Shaping a minibinder for a riboflavin kinase-like protein

The target is a metazoan riboflavin kinase-like protein: MATTPDTAKPPTKPLSLPLYVRGTVVKGLGRGNKDLGIPTANLDDGAIASLPSDFDNGIYYGWASVDRTDVHKMVMSVGYNPHYGNRKKSMEAHLIHEFPEDFYGSELSIVVVDFLRDEKSFPSLEALIAAIHADINGASINLDRNDKYLKIKQSPFFQRETTKEEEGTTDAVPAST

The starting minibinder: MKKEFKKFIEKLFEFYSKRKDHDKEDFDELIEFAEKNGQEDIFEKVLTDEEIEEMLDDPAAFQRFLTRLIIFLIFDENQ

In silico complex, binder last:
């Protein structure tokens, strides 16, 4: 049996990207207002548990889709929270799209394509706001300029499976019952 | 975004920046301020007492919370 060192991963580039994750949107901070800006999507514990253990904290970006509809740009924050003397990973996706309603309980499909920056402290609210603007703009530019990332936007991962017959198909007796 | 929500974010950032003497009761006062300014649904549905205590002890978690609120503000301004 071959053993591997548990210290082989380079810190400057996650080996697991692009990362494909699907989960259920749970409640986070969001406005339940029909005139919404961008609601925050927190992934459920099952989806988080499926991640590689070496997925570092930081700010990431990629593509996301609610219920496998349209695919949107997203920026994602990854961190750890204290939890009963342990650390519990958290993932919070910010979809760059105006939704008319909240989507709690919906399916969220995400492809994380790249690392953007480490988390950092900010000396003022204006500095924090400026950094968030820069994150959103930087992610958007990179997603629009990279043919590899644009191909991921078209991935079958964001599509429902075809050829399902549950919707009143022609190979059953759909009209006689 | 309403002026009241922006004021709440400013107070949260001030609380975060000066947190040495803050405790849960001080944070509860900020929540009550939000309720008086029409922001109560956000906090009643999002944060438990345990989550508040966790954030008081974790500057990175608190900043992630602020970031959620600021993203709302940014996209509201861009409408």
């Amino acid at each position: 049996m071959a053993t591997t060192p548990d210290t082989a991963k380079p810190p400057t580039k996650p080996l697991s990207l692009p990362l494909y994750v699907r989960g259920t949107v749970v409640k986070g901070l969001g406005r339940g207002n029909k005139d919404l800006g961008i609601p925050t999507a927190n992934l459920d514990d099952g989806a988080i548990a499926s991640l590689p253990s070496d997925f570092d904290n930081g700010i990431y970006y990629g593509w996301a889709s609610v219920d496998r509809t349209d695919v949107h740009k997203m920026v994602m924050s990854v961190g750890y929270n204290p939890h009963y003397g342990n650390r519990k990973k958290s993932m919070e996706a910010h979809l760059i799209h105006e939704f008319p309603e909240d989507f709690y309980g919906s399916e969220l499909s995400i492809v994380v394509v790249d690392f953007l920056r480490d988390e950092k402290s900010f000396p003022s609210l204006e500095a924090l706001i400026a950094a968030i603007h820069a994150d959103i703009n930087g992610a958007s530019i990179n997603l629009d300029r990279n043919d590899k990332y644009l191909k991921i936007k078209q991935s079958p991962f964001f599509q429902r499976e075809t050829t399902k017959e549950e919707e009143g198909t022609t190979d059953a007796v759909p009209a006689s019952t | 975004m309403k002026k009241e929500f922006k004021k709440f974010i400013e107070k949260l950032f001030e609380f975060y920046s000066k947190r040495k003497d803050h405790d849960k009761e001080d944070f509860d006062e900020l929540i009550e301020f939000a309720e008086k300014n029409g922001q109560e649904d956000i906090f009643e549905k999002v944060l438990t007492d345990e989550e508040i205590e966790e954030m008081l002890d974790d500057p990175a978690a608190f900043q992630r919370f602020l970031t959620r609120l600021i993203i709302f503000l940014i996209f509201d301004e861009n409408q």

Every structure and binding outcome here comes from computational prediction rather than measurement.

What do the binder mutations Phe5Leu, Glu51Thr and Phe75Ile do? Only Phe75, on helix 5, has a steady partner, the target's Ile96.

Result: The modelled interaction gets stronger, and this design becomes the current lead. In a shifted pose, Ile75 touches target Pro39, Ile96, His97 and Glu98, while binder Lys45 hydrogen-bonds to the backbone of target Asn33 and Leu36. A compact, branched side chain may fit better than a ring, though this step doesn't isolate it.

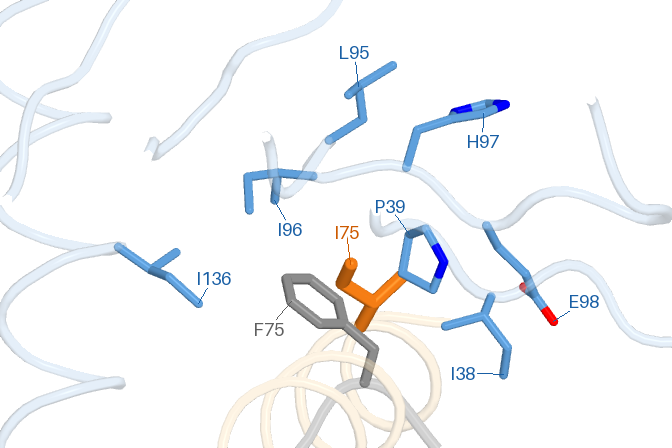
Phe75Ile near target Pro39 and Ile96, with the old side chain gray, the new one orange and target residues blue. Only one of the repeated predictions is pictured each time, with dashes for its possible hydrogen bonds; a bond that most other predictions lack is treated as absent in the text.

How about Ile71Glu, Phe72Gln and Ile74Phe on helix 5? The isoleucines cover target His94, Ile132, His133 and Ile136, and Phe72 rests on target Leu36, Ile38 and Pro39.

Result: The design comes out far behind in the prediction. Glu71 and Gln72 hydrogen-bond to target His94, but Phe74 leaves Ile132 and the pose shifts. The new bonds probably don't repay burying polar groups against a greasy surface.

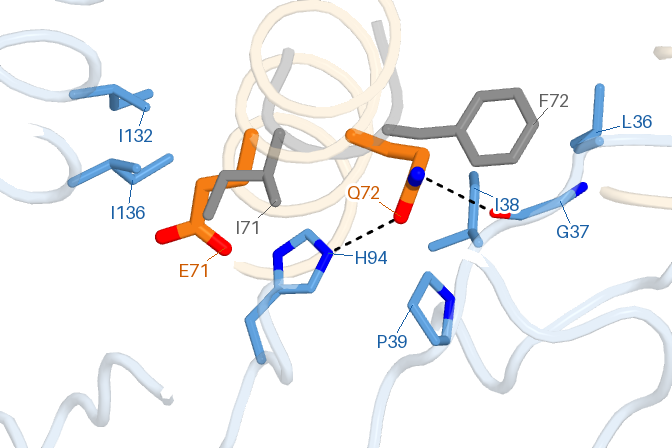
Phe72Gln and Ile71Glu near target Ile38, His94 and Ile132.

What follows from Phe13Trp, Arg68Lys and Ile70Val? Phe13 on helix 1 touches target Ser124 and Leu125. On helix 5, Arg68 meets target Thr40 and salt-bridges Glu92, while Ile70 lies against target Leu128, Ile129 and Ile132.

Result: The mutations are predicted to impair binding. Most of those contacts survive, but Lys68 leaves Thr40 and helix 3 loses contacts as the pose shifts, which may explain the cost.

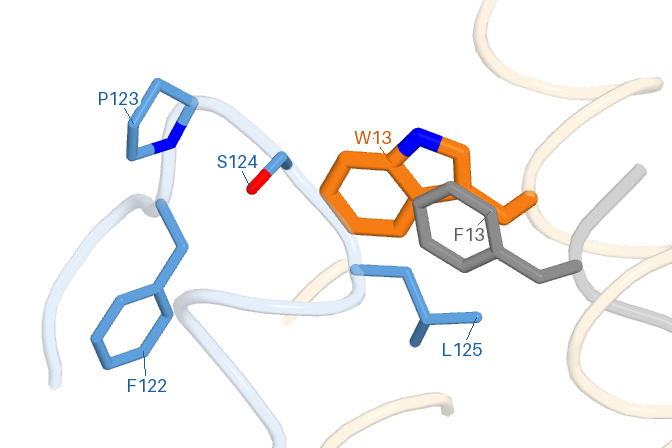
Phe13Trp beside target Ser124 and Leu125.

What happens with Lys45Gln, Thr67Lys and Gln79Ala? Lys45 on helix 3 holds the target's Asn33 loop and salt-bridges its Asp102. Thr67 touches target Ile132, and the terminal Gln79 hydrogen-bonds to target Glu98.

Result: The modelled interaction gets weaker. Lys67 gains a bond to target Ser77, but Ala79 only grazes Glu98, and Gln45 trades lysine's contacts for a bond to the target's Lys34 backbone. Losing the salt bridge plausibly contributes.

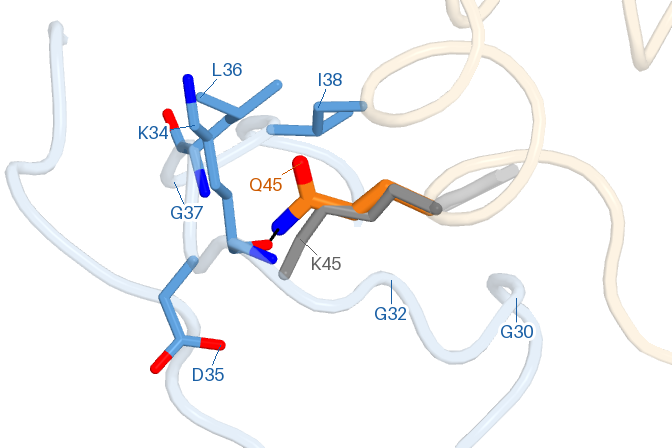
Lys45Gln near target Lys34 and Leu36.

Where do Ile9Thr, Ile70Trp and Ile74Val take the design? These isoleucines line the target helix running from Leu125 to Ile136.

Result: Predicted binding is much weaker. Thr9 releases target Leu125, Trp70 loses Leu128, and Val74 keeps only His133. This surface seems to need matching shapes as well as hydrophobicity.

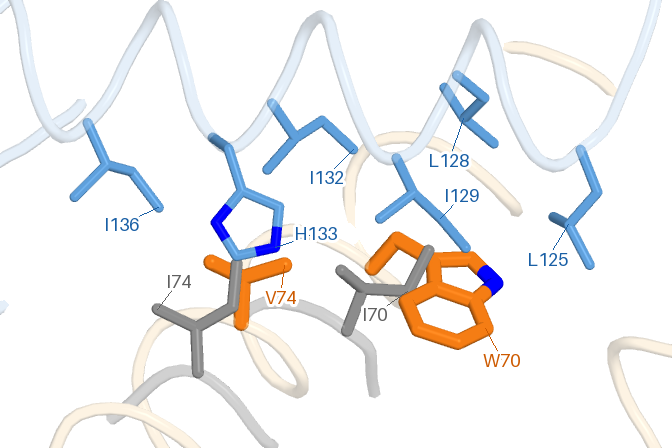
Ile70Trp and Ile74Val near target Ile129, Ile132 and His133.

What about Asp41Glu, Glu50Asp and Phe72Tyr? Asp41 on helix 3 grazes target Asn33 and Leu36, loop residue Glu50 has no steady partner, and Phe72 covers target Leu36, Ile38 and Pro39.

Result: This version comes out ahead in the prediction and becomes the current lead. Tyr72 keeps the ring's contacts, and Asp50 brushes target Leu29 and Pro82. Glu41 settles against Asn33 and Leu36 and bonds to the Asn33 backbone, so its extra reach may help.

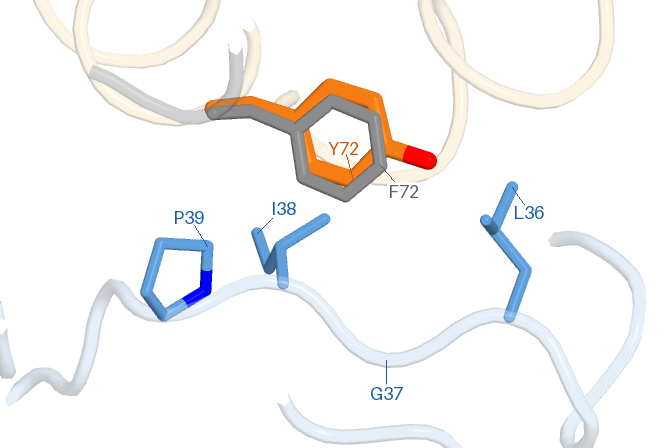
Phe72Tyr beside target Leu36, Ile38 and Pro39.

How do Phe13Tyr, Glu54Val and Arg64Val fare? Phe13 touches target Ser124 and Leu125, while Glu54 on helix 4 and Arg64 on helix 5 skim the area around target Pro82.

Result: They come out behind in the prediction. Tyr13 keeps its partners, Val54 meets target Leu29 and Val64 meets target Gly79. The likelier cost is a pose shift that separates binder Lys45 from target Asp102.

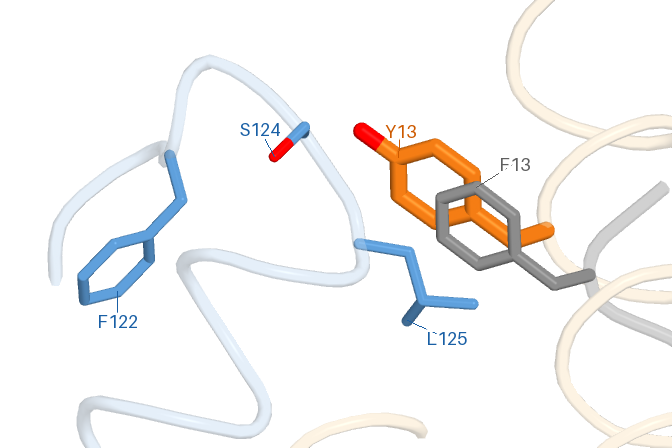
Phe13Tyr near target Ser124 and Leu125.

What comes of Asp23Ser, Thr48Phe and Thr67Asp? In the binder's loops, Asp23 has no steady partner and Thr48 grazes target Gly28, Leu29, Asn42 and Glu92. Thr67 touches target Ile132.

Result: The modelled interaction gets far weaker. Neither Ser23 nor Phe48 finds a steady partner, and binder Gln63 loses its bonds to the target backbone. Asp67 stays against hydrophobic Ile132, where a charge is probably costly.

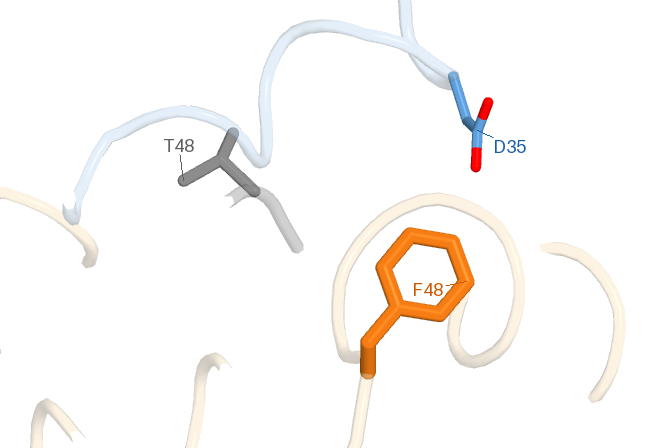
Thr48Phe near target Asp35, with the old binder laid onto the new pose.

And Ile42Lys, Glu44Arg and Leu66Phe? On helix 3, Ile42 touches target Ile38 and Glu44 touches target Arg31. Leu66 on helix 5 sits against target Leu128.

Result: This step is predicted to impair binding severely. Lys42 and Arg44 have no steady contacts, and Phe66 scarcely meets Leu128. Added positive charge may be unwelcome near the target's Arg31 loop.

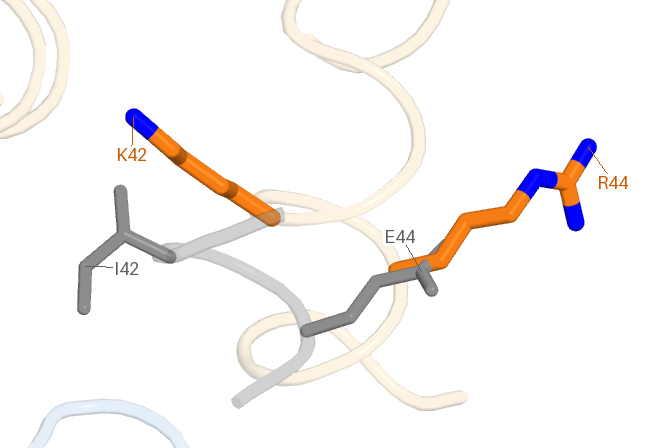
Glu44Arg and Ile42Lys, with the old binder laid onto the new pose.

What do Thr48Phe, Glu54Gln and Ala61Val do together? Thr48 skims the area around target Leu29, while Glu54 and helix 5's Ala61 graze target Pro82.

Result: They are predicted to improve binding and join the current lead. Phe48 lies against target Ile38, Thr40 and Asn42, and its backbone hydrogen-bonds to that of Leu29. Val61 rests on Pro82, and Gln54 brushes target His83. Since Phe48 found no partner alongside Ser23 and Asp67, its fit apparently depends on the rest of the binder.

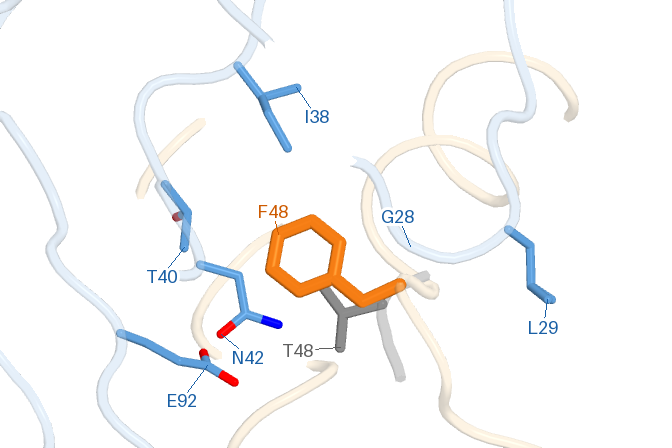
Thr48Phe among target Leu29, Ile38, Thr40 and Asn42.

How does the design respond to Glu41Gly, Arg68Lys and Ile71Arg? Glu41 touches target Asn33 and Leu36, Arg68 pairs with target Glu92, and Ile71 covers target His94 and Ile132.

Result: The modelled interaction weakens. Arg71 bonds to target Ser77 and His94 but leaves Ile132, Gly41 lets go, and Lys68 lacks the salt bridge. In the shifted pose, these losses likely outweigh the new bonds.

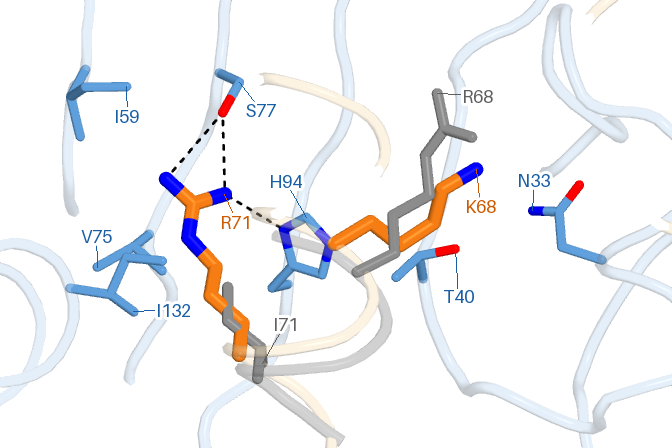
Ile71Arg and Arg68Lys near target Thr40, Ser77 and His94.

What changes with Ile9Leu, Leu66Ile and Arg68Lys? The old residues meet target Leu125, Leu128 and Glu92, respectively.

Result: The prediction puts this design far behind. Leu9 and Ile66 only graze their partners, and Lys68 touches target Ile38 and Thr40 without the salt bridge. Even conservative swaps seem able to spoil a close fit.

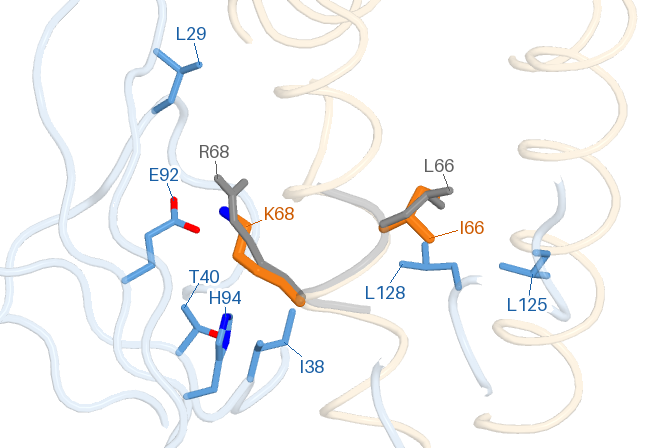
Arg68Lys and Leu66Ile near target Thr40, Glu92 and Leu128.

What is the effect of Glu41Gln, Arg64Glu and Gln79Arg? Glu41 touches target Asn33 and Leu36, and Gln79 grazes target Glu98. Arg64 now bonds to the target's Tyr80 backbone and salt-bridges its Glu119.

Result: Modelled binding weakens sharply. The pose shifts, Gln41 disengages and Arg79 rests on Glu98. Glu64 bonds to target Ser77 but sits near Glu119, which probably repels it.

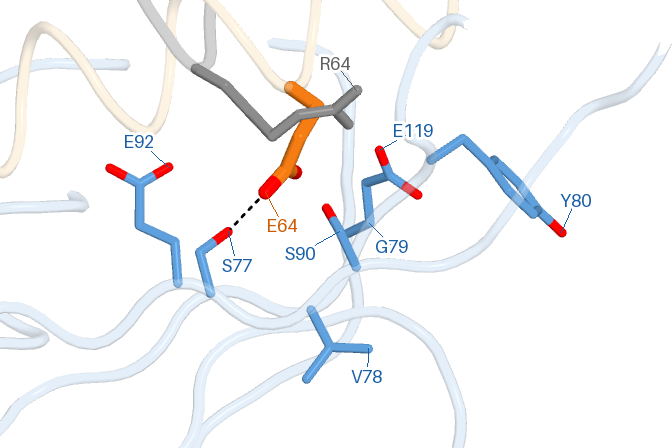
Arg64Glu near target Ser77, Tyr80 and Glu119.

How about Phe13Tyr, Gln63Ile and Arg64Met? Phe13 touches target Ser124 and Leu125, Gln63 on helix 5 bonds to the target's Lys120 backbone, and Arg64 holds target Tyr80 and Glu119.

Result: The trio comes out far behind in the prediction. In a shifted pose, Tyr13 adds a bond to the Ser124 backbone, but Ile63 and Met64 make only glancing contact. Their inability to replace the polar links is a likely cause.

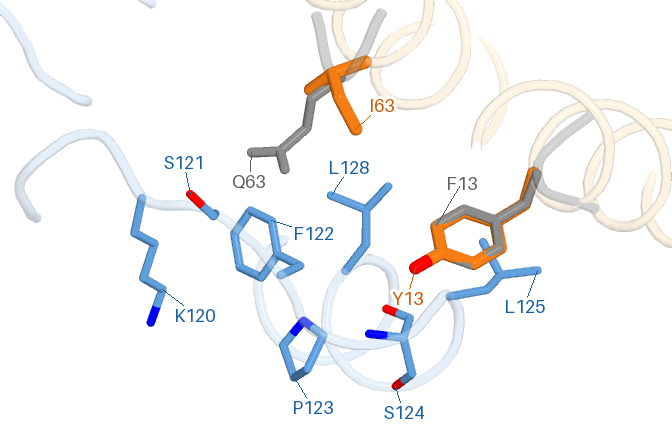
Phe13Tyr and Gln63Ile near target Lys120, Ser124 and Leu128.

What happens with Glu41Gln, Leu66Tyr and Ile74Trp? Glu41 touches target Asn33 and Leu36, Leu66 meets target Leu128, and Ile74 covers target Ile132, His133 and Ile136.

Result: They are predicted to impair binding. Tyr66 adds target Leu125, Trp74 trades Ile132 for target Ile96, and Gln41 loosens. Binder Phe48 and Arg64 lose bonds to the target backbone, perhaps because the larger rings disturb the fit.

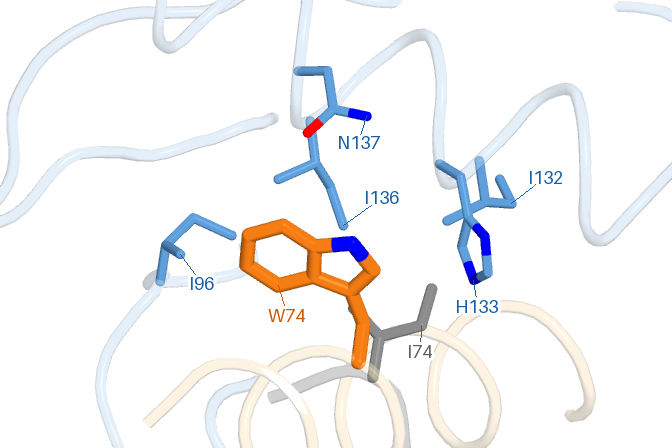
Ile74Trp near target Ile96, His133 and Ile136.

What do Tyr16Trp, Arg68Lys and Ile70Val bring? Tyr16 on helix 1 has no steady partner, Arg68 pairs with target Glu92, and Ile70 covers target Leu128, Ile129 and Ile132.

Result: The modelled interaction gets much weaker. Trp16 finds no partner, Lys68 loses the salt bridge and Val70 loses Leu128. Shorter reach at those two positions is a plausible reason.

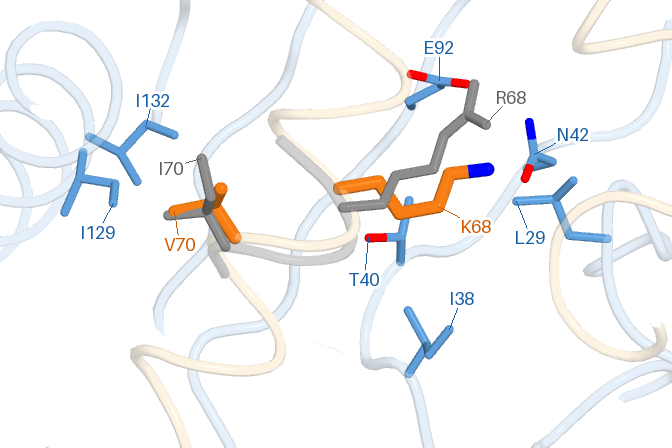
Ile70Val and Arg68Lys near target Thr40, Glu92 and Ile132.

The best design comes from step ten and is far ahead of the start in the prediction. It carries Phe5Leu, Asp41Glu, Thr48Phe, Glu50Asp, Glu51Thr, Glu54Gln, Ala61Val, Phe72Tyr and Phe75Ile: MKKELKKFIEKLFEFYSKRKDHDKEDFDELIEFAEKNGQEEIFEKVLFDDTIEQMLDDPAVFQRFLTRLIIYLIIDENQ

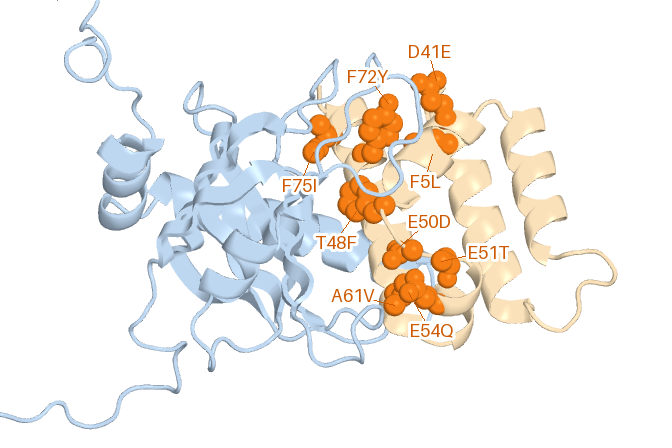
The final complex, with the target pale blue, the binder pale orange and mutated side chains as orange spheres.

Because mutations come in groups, each position's preference is an inference. The predictions favor medium-sized aliphatic side chains, binder Ile9, Leu66, Ile70, Ile71 and Ile74, along the target helix from Leu125 to Ile136, with Ile75 beside target Ile96 and Val61 on target Pro82. They also favor aromatic rings at binder positions 48 and 72, around target Ile38.

Around that hydrophobic core, they favor binder Lys45, Arg64 and Arg68 facing target Asp102, Glu119 and Glu92, respectively, plus Glu41 at the target's Asn33 loop and Gln63 bonding to its Lys120 backbone. They disfavor designs with a charge at binder position 67 or 71, positive charges at 42 and 44, lysine at 68, an acidic or nonpolar residue at 64, or a change of size or branching at 66, 70 or 74.